The target was the IDEAL domain-containing protein from Bacillaceae, possibly a single domain of it: MYKNGFARSQMARSMSRETFLKYVATTIERQLQEWNASYAVVVLKLTDYHVWVNGTEEYYELSVAVDELEQLQKSSPYALDRHIWRLLQNQGLSIEKGYGDYIEFVMQ

Starting antibody Fv (H: heavy, L: light, each numbered sequentially): VH: QVQLQESGPGLVKPSQTLSLTCSFSGFSASSRSFAVGWIRQPSGKGLEWLAHITGRDTTSYNPSLKSRLTISKDTSKNQVSLKITSVTAADTAVYFCARELGYGRGIGSWGQGTLVTVSS VL: DIQMTQSTSSLSASVGDRVTITCRASQSISYFLNWYQQKPGKAVKLLIYWTSRLQSGVPSRFSGSGSGTDYTLTISSLQQEDFATYFCQQEYGASITFGQGTKLEIK

Co-folded model of the target and the binder:
Amino acid sequence: MYKNGFARSQMARSMSRETFLKYVATTIERQLQEWNASYAVVVLKLTDYHVWVNGTEEYYELSVAVDELEQLQKSSPYALDRHIWRLLQNQGLSIEKGYGDYIEFVMQ
Amino acid sequence: QVQLQESGPGLVKPSQTLSLTCSFSGFSASSRSFAVGWIRQPSGKGLEWLAHITGRDTTSYNPSLKSRLTISKDTSKNQVSLKITSVTAADTAVYFCARELGYGRGIGSWGQGTLVTVSS
Amino acid sequence: DIQMTQSTSSLSASVGDRVTITCRASQSISYFLNWYQQKPGKAVKLLIYWTSRLQSGVPSRFSGSGSGTDYTLTISSLQQEDFATYFCQQEYGASITFGQGTKLEIK
Repeated sequence: MYKNGFARSQMARSMSRETFLKYVATTIERQLQEWNASYAVVVLKLTDYHVWVNGTEEYYELSVAVDELEQLQKSSPYALDRHIWRLLQNQGLSIEKGYGDYIEFVMQ
Repeated sequence: QVQLQESGPGLVKPSQTLSLTCSFSGFSASSRSFAVGWIRQPSGKGLEWLAHITGRDTTSYNPSLKSRLTISKDTSKNQVSLKITSVTAADTAVYFCARELGYGRGIGSWGQGTLVTVSS
Repeated sequence: DIQMTQSTSSLSASVGDRVTITCRASQSISYFLNWYQQKPGKAVKLLIYWTSRLQSGVPSRFSGSGSGTDYTLTISSLQQEDFATYFCQQEYGASITFGQGTKLEIK
């Protein structure tokens, strides 16, 4: 099931950066769990926002600075999703066909 | 201190395979954050990114050249290699290897470059 | 494939001048824009990443700004060692592409 870009744009404009990152992280977690139910995503704020993705044999760690998050949230509806997926992919996470057209839309 | 150094044949004949090696120190080829790429610059022209390889062996290639490029890594030697098949005069350039720092972080450390001339 | 255009190929200025070099992307690149300095006989040097972040060891007279498709590099008070060619580069797309370069000549 594919989310409407209009709805995502409204969330990006109205949500705080922490709430928006948590929403995006939850969206990513749901997609990962469709591929393997054991995936979990944890968001932690230190100096930067840290995103931990626990997989079946490995884990992935990435970070997003506060200003990067603000800029990505303002730039396009799925810019933050794409950034996180590109970081995960660059660390070797396999990107597969997703639920609905989410992956195809985000990774374009 | 991060250092990268290119080595190559200097002169290659058309239709042959060009092989380049990047030797590096000051960072680990086994790190999750490892990424090394290749960039070239024909004489008097701009920079053209060719390929990169990551610590987990994920590769990415310039789509206009992808059919001719192969990038590989030897972690035990701290080396990254690039092969370009079926070279022509258009492949004459200075070739650089460089450490890519991650998405949104740029290409942080560059080698001095090595000139490769494709000529009969 | 995202094309990067530096409309000025050569620029002359005097020591102490404020210099601005521009770069335009063929589509929005969401702040994924970096700047490099190339001098003859020397390794290429990263100056600015993520539009406006100064790389470690780069003098504070260098700054970057922009958004969407339009980005700028500014040198607030030009020094003699700033004679070089400057390249912008995007990393938003699947492949990395560079602008054609702007050669800065010091009068």

All structures and binding effects here were predicted by computer, not measured in a laboratory.

## Candidate 1: L:p.Tyr92Leu

L:Tyr92 in CDR-L3 rested against target Arg82, and its backbone hydrogen-bonded to target Arg82 and Arg86. Swapping it for leucine was predicted to be damaging, so the starting design remained the reference, the best design so far. No reliable pose emerged, but leucine may have covered the arginine less well than a flat ring.

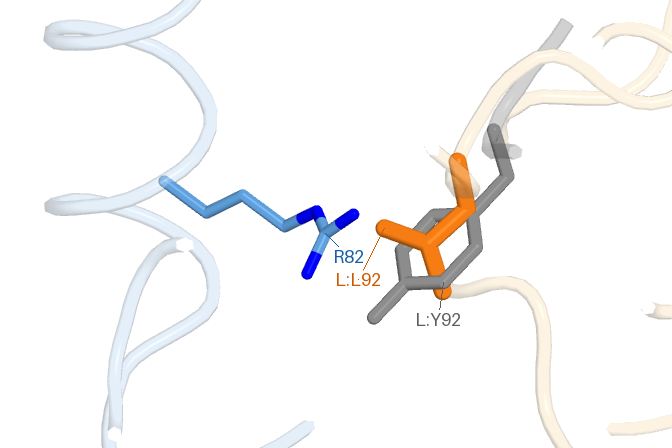
L:p.Tyr92Leu beside target Arg82, with the old side chain gray, the new one orange and the target blue. These views use one predicted model apiece and draw its polar contacts as dashes; the text follows the consensus of the predictions, so the two can differ.

## Candidate 2: L:p.Arg53Ile

Isoleucine replaced L:Arg53 in CDR-L2, which formed salt bridges with target Asp67 and Glu68 and leaned on the latter. The swap was computed to be unfavorable. The binder's placement was uncertain, though a hydrocarbon side chain would presumably leave those acids short of a countercharge.

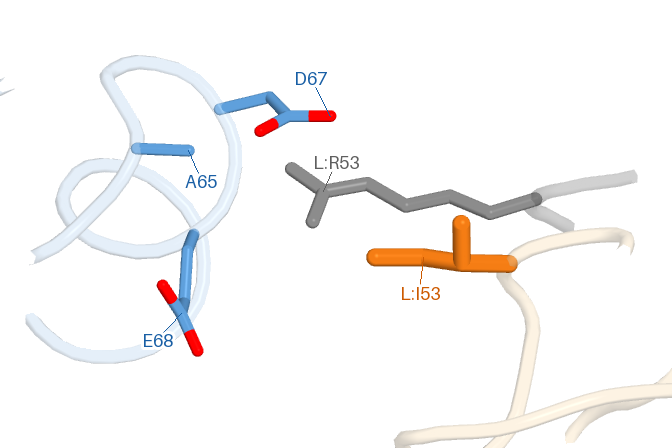
L:p.Arg53Ile with target Ala65, Asp67 and Glu68.

## Candidate 3: L:p.Arg53Asn

The same arginine, paired with target Asp67 and Glu68, became asparagine. This was predicted to be damaging and gave no dependable pose. Polarity alone apparently could not replace a long, positively charged side chain.

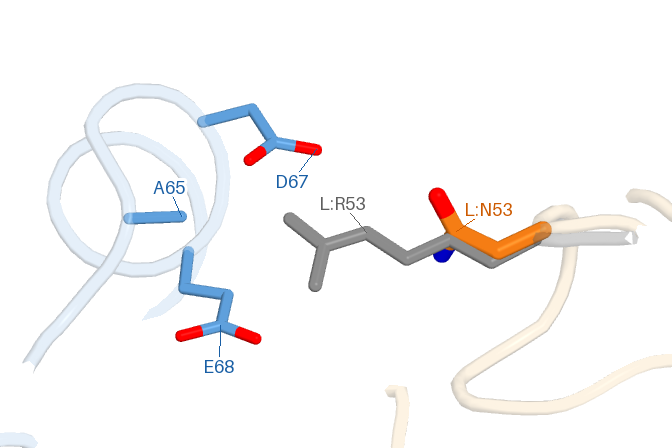
L:p.Arg53Asn overlaid on the reference pose, near target Asp67 and Glu68.

## Candidate 4: L:p.Tyr92Ile

Isoleucine took the place of L:Tyr92, whose side chain lay against target Arg82. The computed result was unfavorable, and the complex was poorly defined. As with leucine, an aliphatic group seemed a poor substitute for tyrosine's ring.

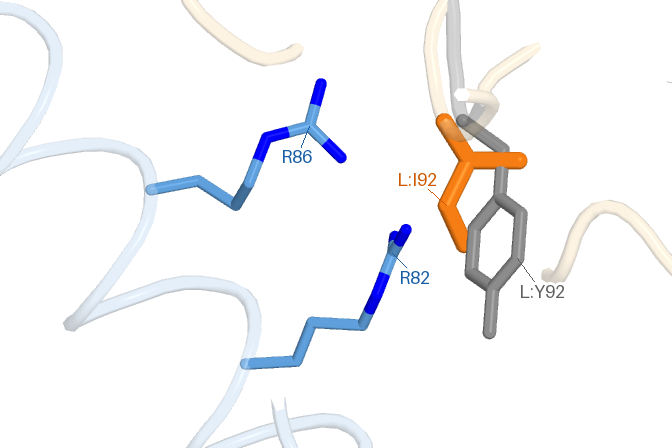
L:p.Tyr92Ile on the reference pose, with target Arg82 and Arg86.

## Candidate 5: L:p.Ser30Asn

L:Ser30 in CDR-L1, hydrogen-bonded to target Ser75, was changed to asparagine. The swap was predicted to be damaging. Asparagine may have been too large for the spot, but without a trustworthy pose the cause stayed unclear.

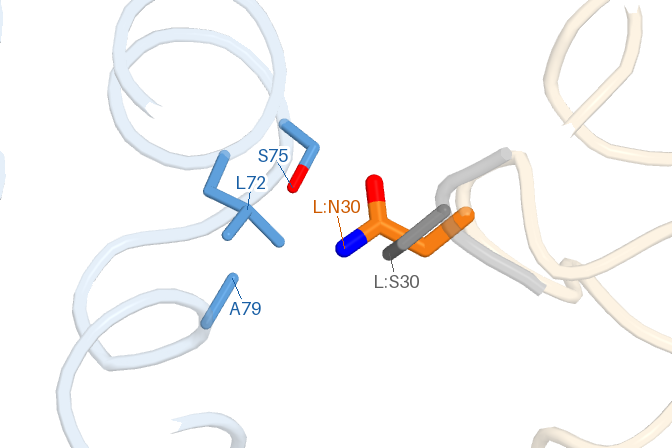
L:p.Ser30Asn on the reference pose, near target Leu72, Ser75 and Ala79.

## Candidate 6: H:p.Ala35Val

Valine replaced H:Ala35 in CDR-H1, which had no consistent contact with the target. This was predicted to be advantageous, and the candidate became the reference. H:Val35 only grazed target Asn90. Elsewhere, H:Thr58 settled against target Gly92, and L:Ser30 lost its bond to target Ser75. So little direct contact suggested an indirect benefit, perhaps firmer support for the heavy-chain loops.

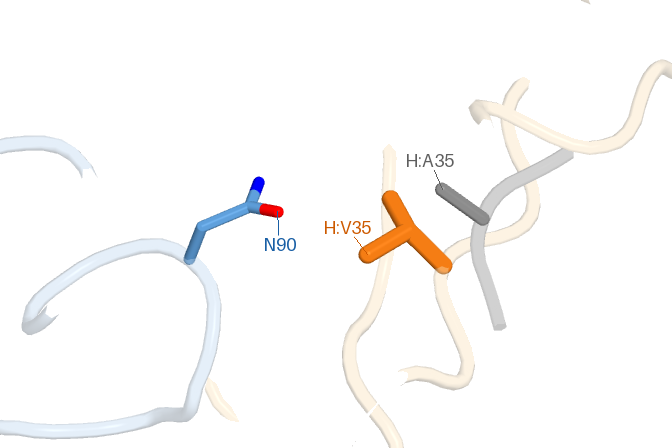
H:p.Ala35Val beside target Asn90.

## Candidate 7: H:p.Arg105Asn

H:Arg105 in CDR-H3 formed a salt bridge with target Glu68. Asparagine there was computed to be strongly unfavorable against the new reference. The binder could not be placed reliably, and removing a positive charge near the target's acidic pair was again the likely cause.

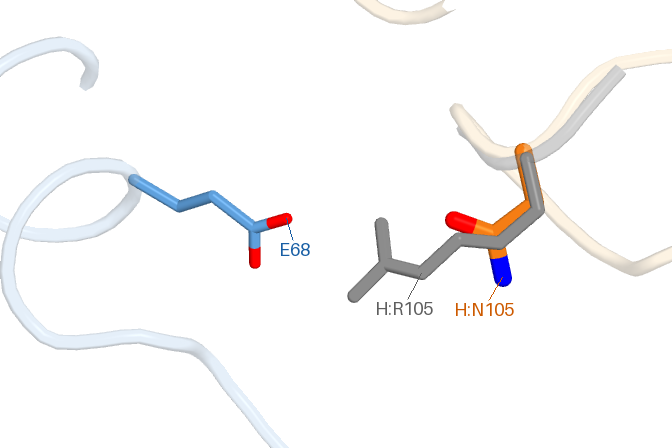
H:p.Arg105Asn on the reference pose, with target Glu68.

## Candidate 8: L:p.Gly93Trp

Tryptophan replaced L:Gly93 in CDR-L3, which in the reference just brushed target Arg82 and Arg86. The swap was predicted to be severely damaging, and no convincing pose resulted. The indole may have lacked room, or the loop may have needed glycine's backbone freedom.

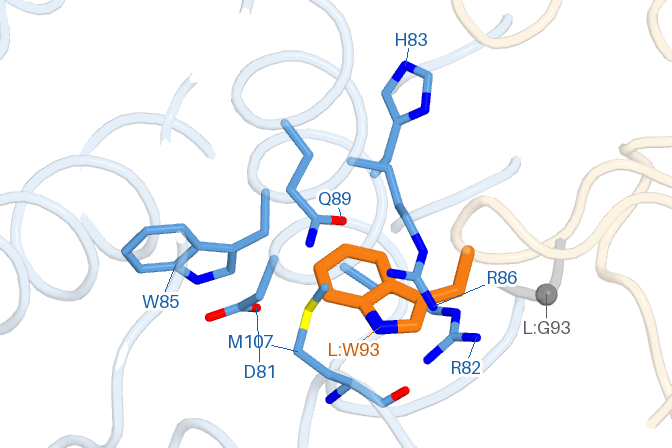
L:p.Gly93Trp on the reference pose, among target residues including Arg82, Trp85 and Arg86.

## Candidate 9: H:p.Tyr103Phe

H:Tyr103 in CDR-H3 nestled against target His83, Arg86 and Leu87, with a backbone hydrogen bond to target Asn90. Phenylalanine in its place was computed to be highly unfavorable. No clear pose was obtained, and the earlier contacts did not explain so large an effect from removing a hydroxyl.

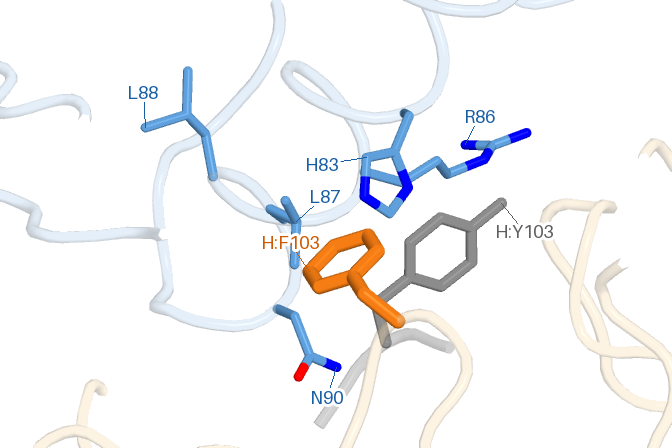
H:p.Tyr103Phe on the reference pose, near target His83, Arg86, Leu87 and Asn90.

## Candidate 10: H:p.Tyr103Ile

The same tyrosine, lying on target His83, Arg86 and Leu87, became isoleucine. Computed to be favorable, this swap joined H:Val35 in the reference. H:Ile103 touched all three residues and packed against target Asn90 in place of the backbone bond.

The backbones of L:Glu91 and L:Tyr92 gained hydrogen bonds to target Arg86, and L:Ser30 regained its bond to target Ser75. Meanwhile H:Arg32, H:Arg56 and H:Thr58 lost packing against target Tyr59, Tyr60 and Gly92, respectively. A compact, branched side chain may have fitted this helix better than a ring, letting CDR-L3 settle closer.

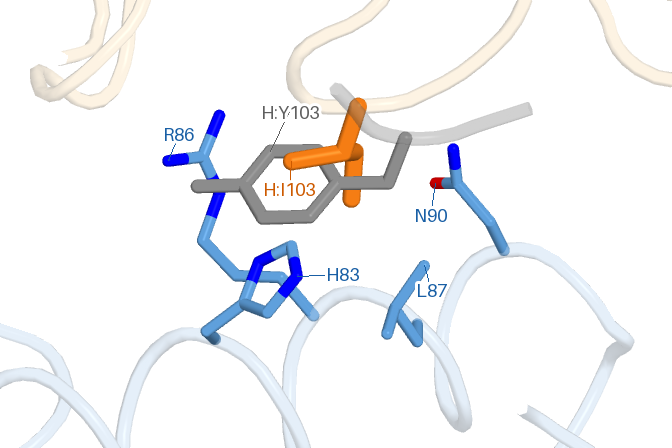
H:p.Tyr103Ile with target His83, Arg86, Leu87 and Asn90.

## Candidate 11: L:p.Phe32Ser

Serine replaced L:Phe32 in CDR-L1, whose ring covered target Leu72 and His83. The predicted effect was damaging. L:Ser32 made no lasting target contact, and H:Ile103 lost touch with target His83, although H:Arg32 regained packing against target Tyr59. The ring probably completed a hydrophobic patch shared by both binder chains.

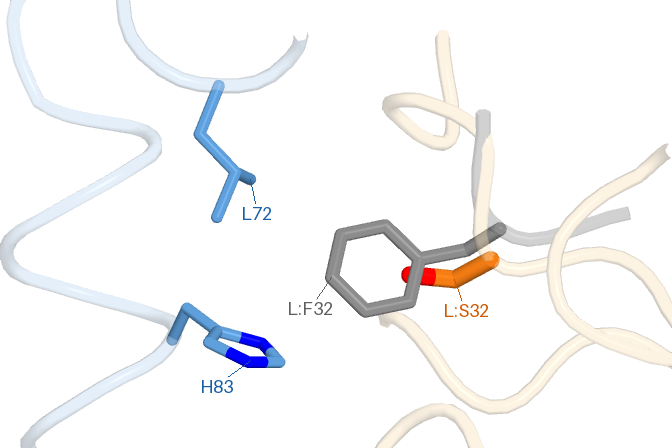
L:p.Phe32Ser with target Leu72 and His83.

## Candidate 12: H:p.Ile103Lys

H:Ile103, seated on target His83, Arg86, Leu87 and Asn90, was changed to lysine. This was predicted to be very damaging. The binder adopted a different pose, with H:Lys103 against target Val42 and Trp52 and its backbone bonded to target Asn54. A positive charge was probably ill suited to the original site beside target Arg86 and Leu87.

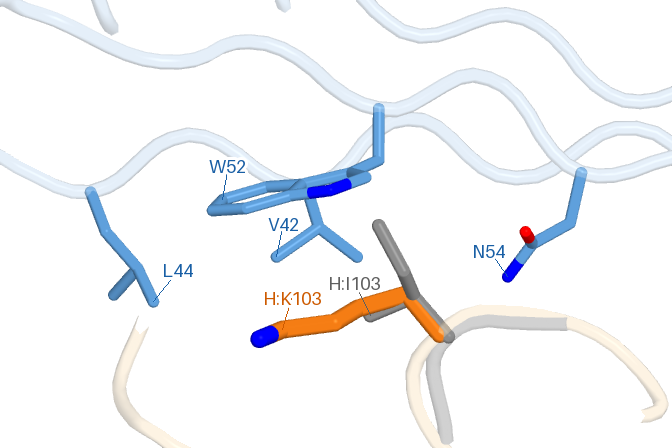
H:p.Ile103Lys near target Val42, Trp52 and Asn54, with the reference binder overlaid on the candidate's pose.

## Candidate 13: L:p.Tyr92Arg

L:Tyr92 still lay against target Arg82 and made backbone bonds to target Arg82 and Arg86. Arginine here was computed to be strongly unfavorable. The pose was unresolved, but repulsion from those two target arginines was a plausible reason.

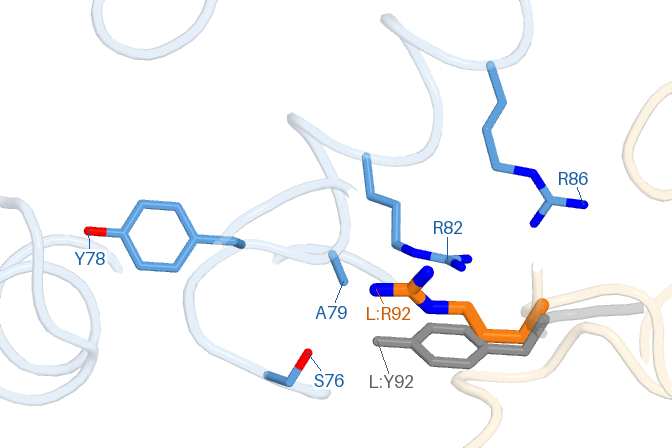
L:p.Tyr92Arg on the reference pose, near target Tyr78, Arg82 and Arg86.

## Candidate 14: H:p.Arg56Asn

Asparagine replaced H:Arg56 in CDR-H2, which lay along target Gln91 and hydrogen-bonded to its backbone. The swap was predicted to be severely damaging and left the binding geometry uncertain. Asparagine can also donate hydrogen bonds, but it probably lacked the reach.

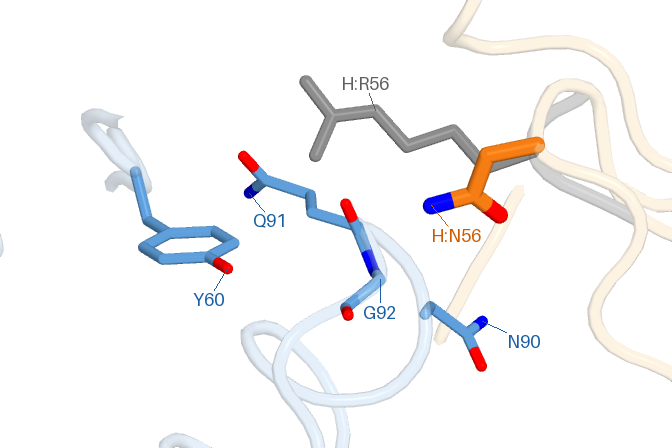
H:p.Arg56Asn on the reference pose, near target Tyr60, Gln91 and Gly92.

## Candidate 15: L:p.Arg53Lys

L:Arg53, salt-bridged to target Asp67 and Glu68, became lysine. The swap was predicted to be advantageous and was carried into the reference. L:Lys53 kept both bridges and the packing against target Glu68. H:Arg56 gained contact with target Gly92, while L:Ser30 again lost its bond to target Ser75. Alongside the isoleucine and asparagine results, this pointed to charge as the requirement, though the contacts did not clearly explain lysine's edge over arginine.

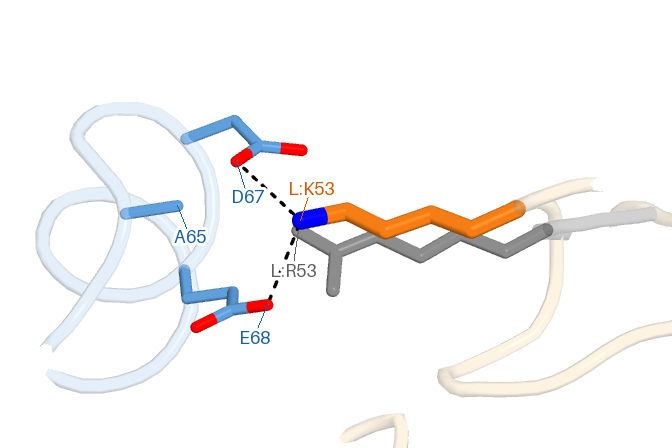
L:p.Arg53Lys with target Ala65, Asp67 and Glu68.

## Candidate 16: L:p.Tyr31Lys

Lysine replaced L:Tyr31 in CDR-L1, which rested on target Gln71. The outcome was computed to be highly unfavorable, with no credible pose. A flexible, charged chain presumably could not supply the ring's broad packing surface.

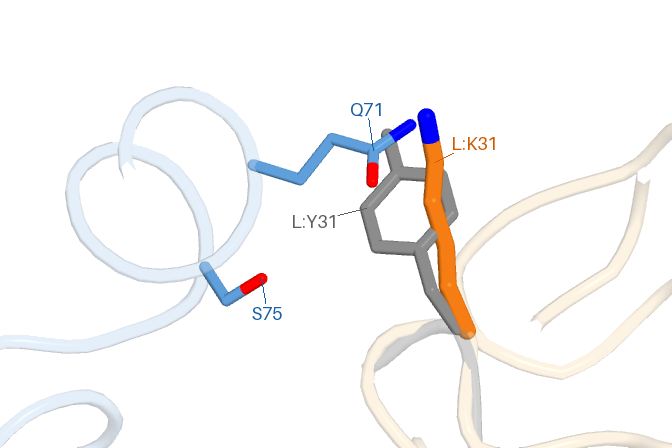
L:p.Tyr31Lys on the reference pose, with target Gln71 and Ser75.

## What the predictions favored

Candidate 15 was the best overall, combining H:p.Ala35Val, H:p.Tyr103Ile and L:p.Arg53Lys. It was computed to be far more favorable than the start, with moderate confidence in its modelled interface.

Its sequence: VH: QVQLQESGPGLVKPSQTLSLTCSFSGFSASSRSFVVGWIRQPSGKGLEWLAHITGRDTTSYNPSLKSRLTISKDTSKNQVSLKITSVTAADTAVYFCARELGIGRGIGSWGQGTLVTVSS VL: DIQMTQSTSSLSASVGDRVTITCRASQSISYFLNWYQQKPGKAVKLLIYWTSKLQSGVPSRFSGSGSGTDYTLTISSLQQEDFATYFCQQEYGASITFGQGTKLEIK

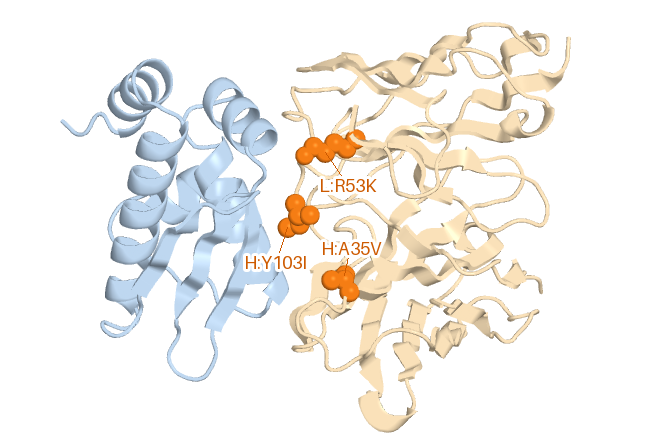
The whole final complex, with the target pale blue, the binder pale orange and side chains that differ from the start as orange spheres.

The predictions favored positive charge opposite target Asp67 and Glu68, supplied by L:Lys53 and H:Arg105. They also favored the long H:Arg56, which in the final model reached target Glu58 and the backbone of target Gln91. Along the target helix from His83 to Asn90, the preference was for the branched, hydrophobic H:Ile103, with H:Val35 nearby. Aromatic L:Tyr31 and L:Phe32 covered target Gln71, Leu72 and His83, while target Arg82 and Arg86 were best met by the CDR-L3 backbone, with L:Tyr92 and L:Gly93 retained. L:Trp50 and H:Arg32 also made contacts but were never varied.

The predictions argued against neutral replacements for L:Lys53, H:Arg56 or H:Arg105, and against positive charge at L:Tyr31, L:Tyr92 or H:Ile103. They also disfavored removing the rings of L:Phe32 and L:Tyr92 and enlarging L:Ser30 or L:Gly93. Chemical similarity was an unreliable guide: in place of H:Tyr103, phenylalanine was predicted to be highly damaging, yet the less similar isoleucine was advantageous.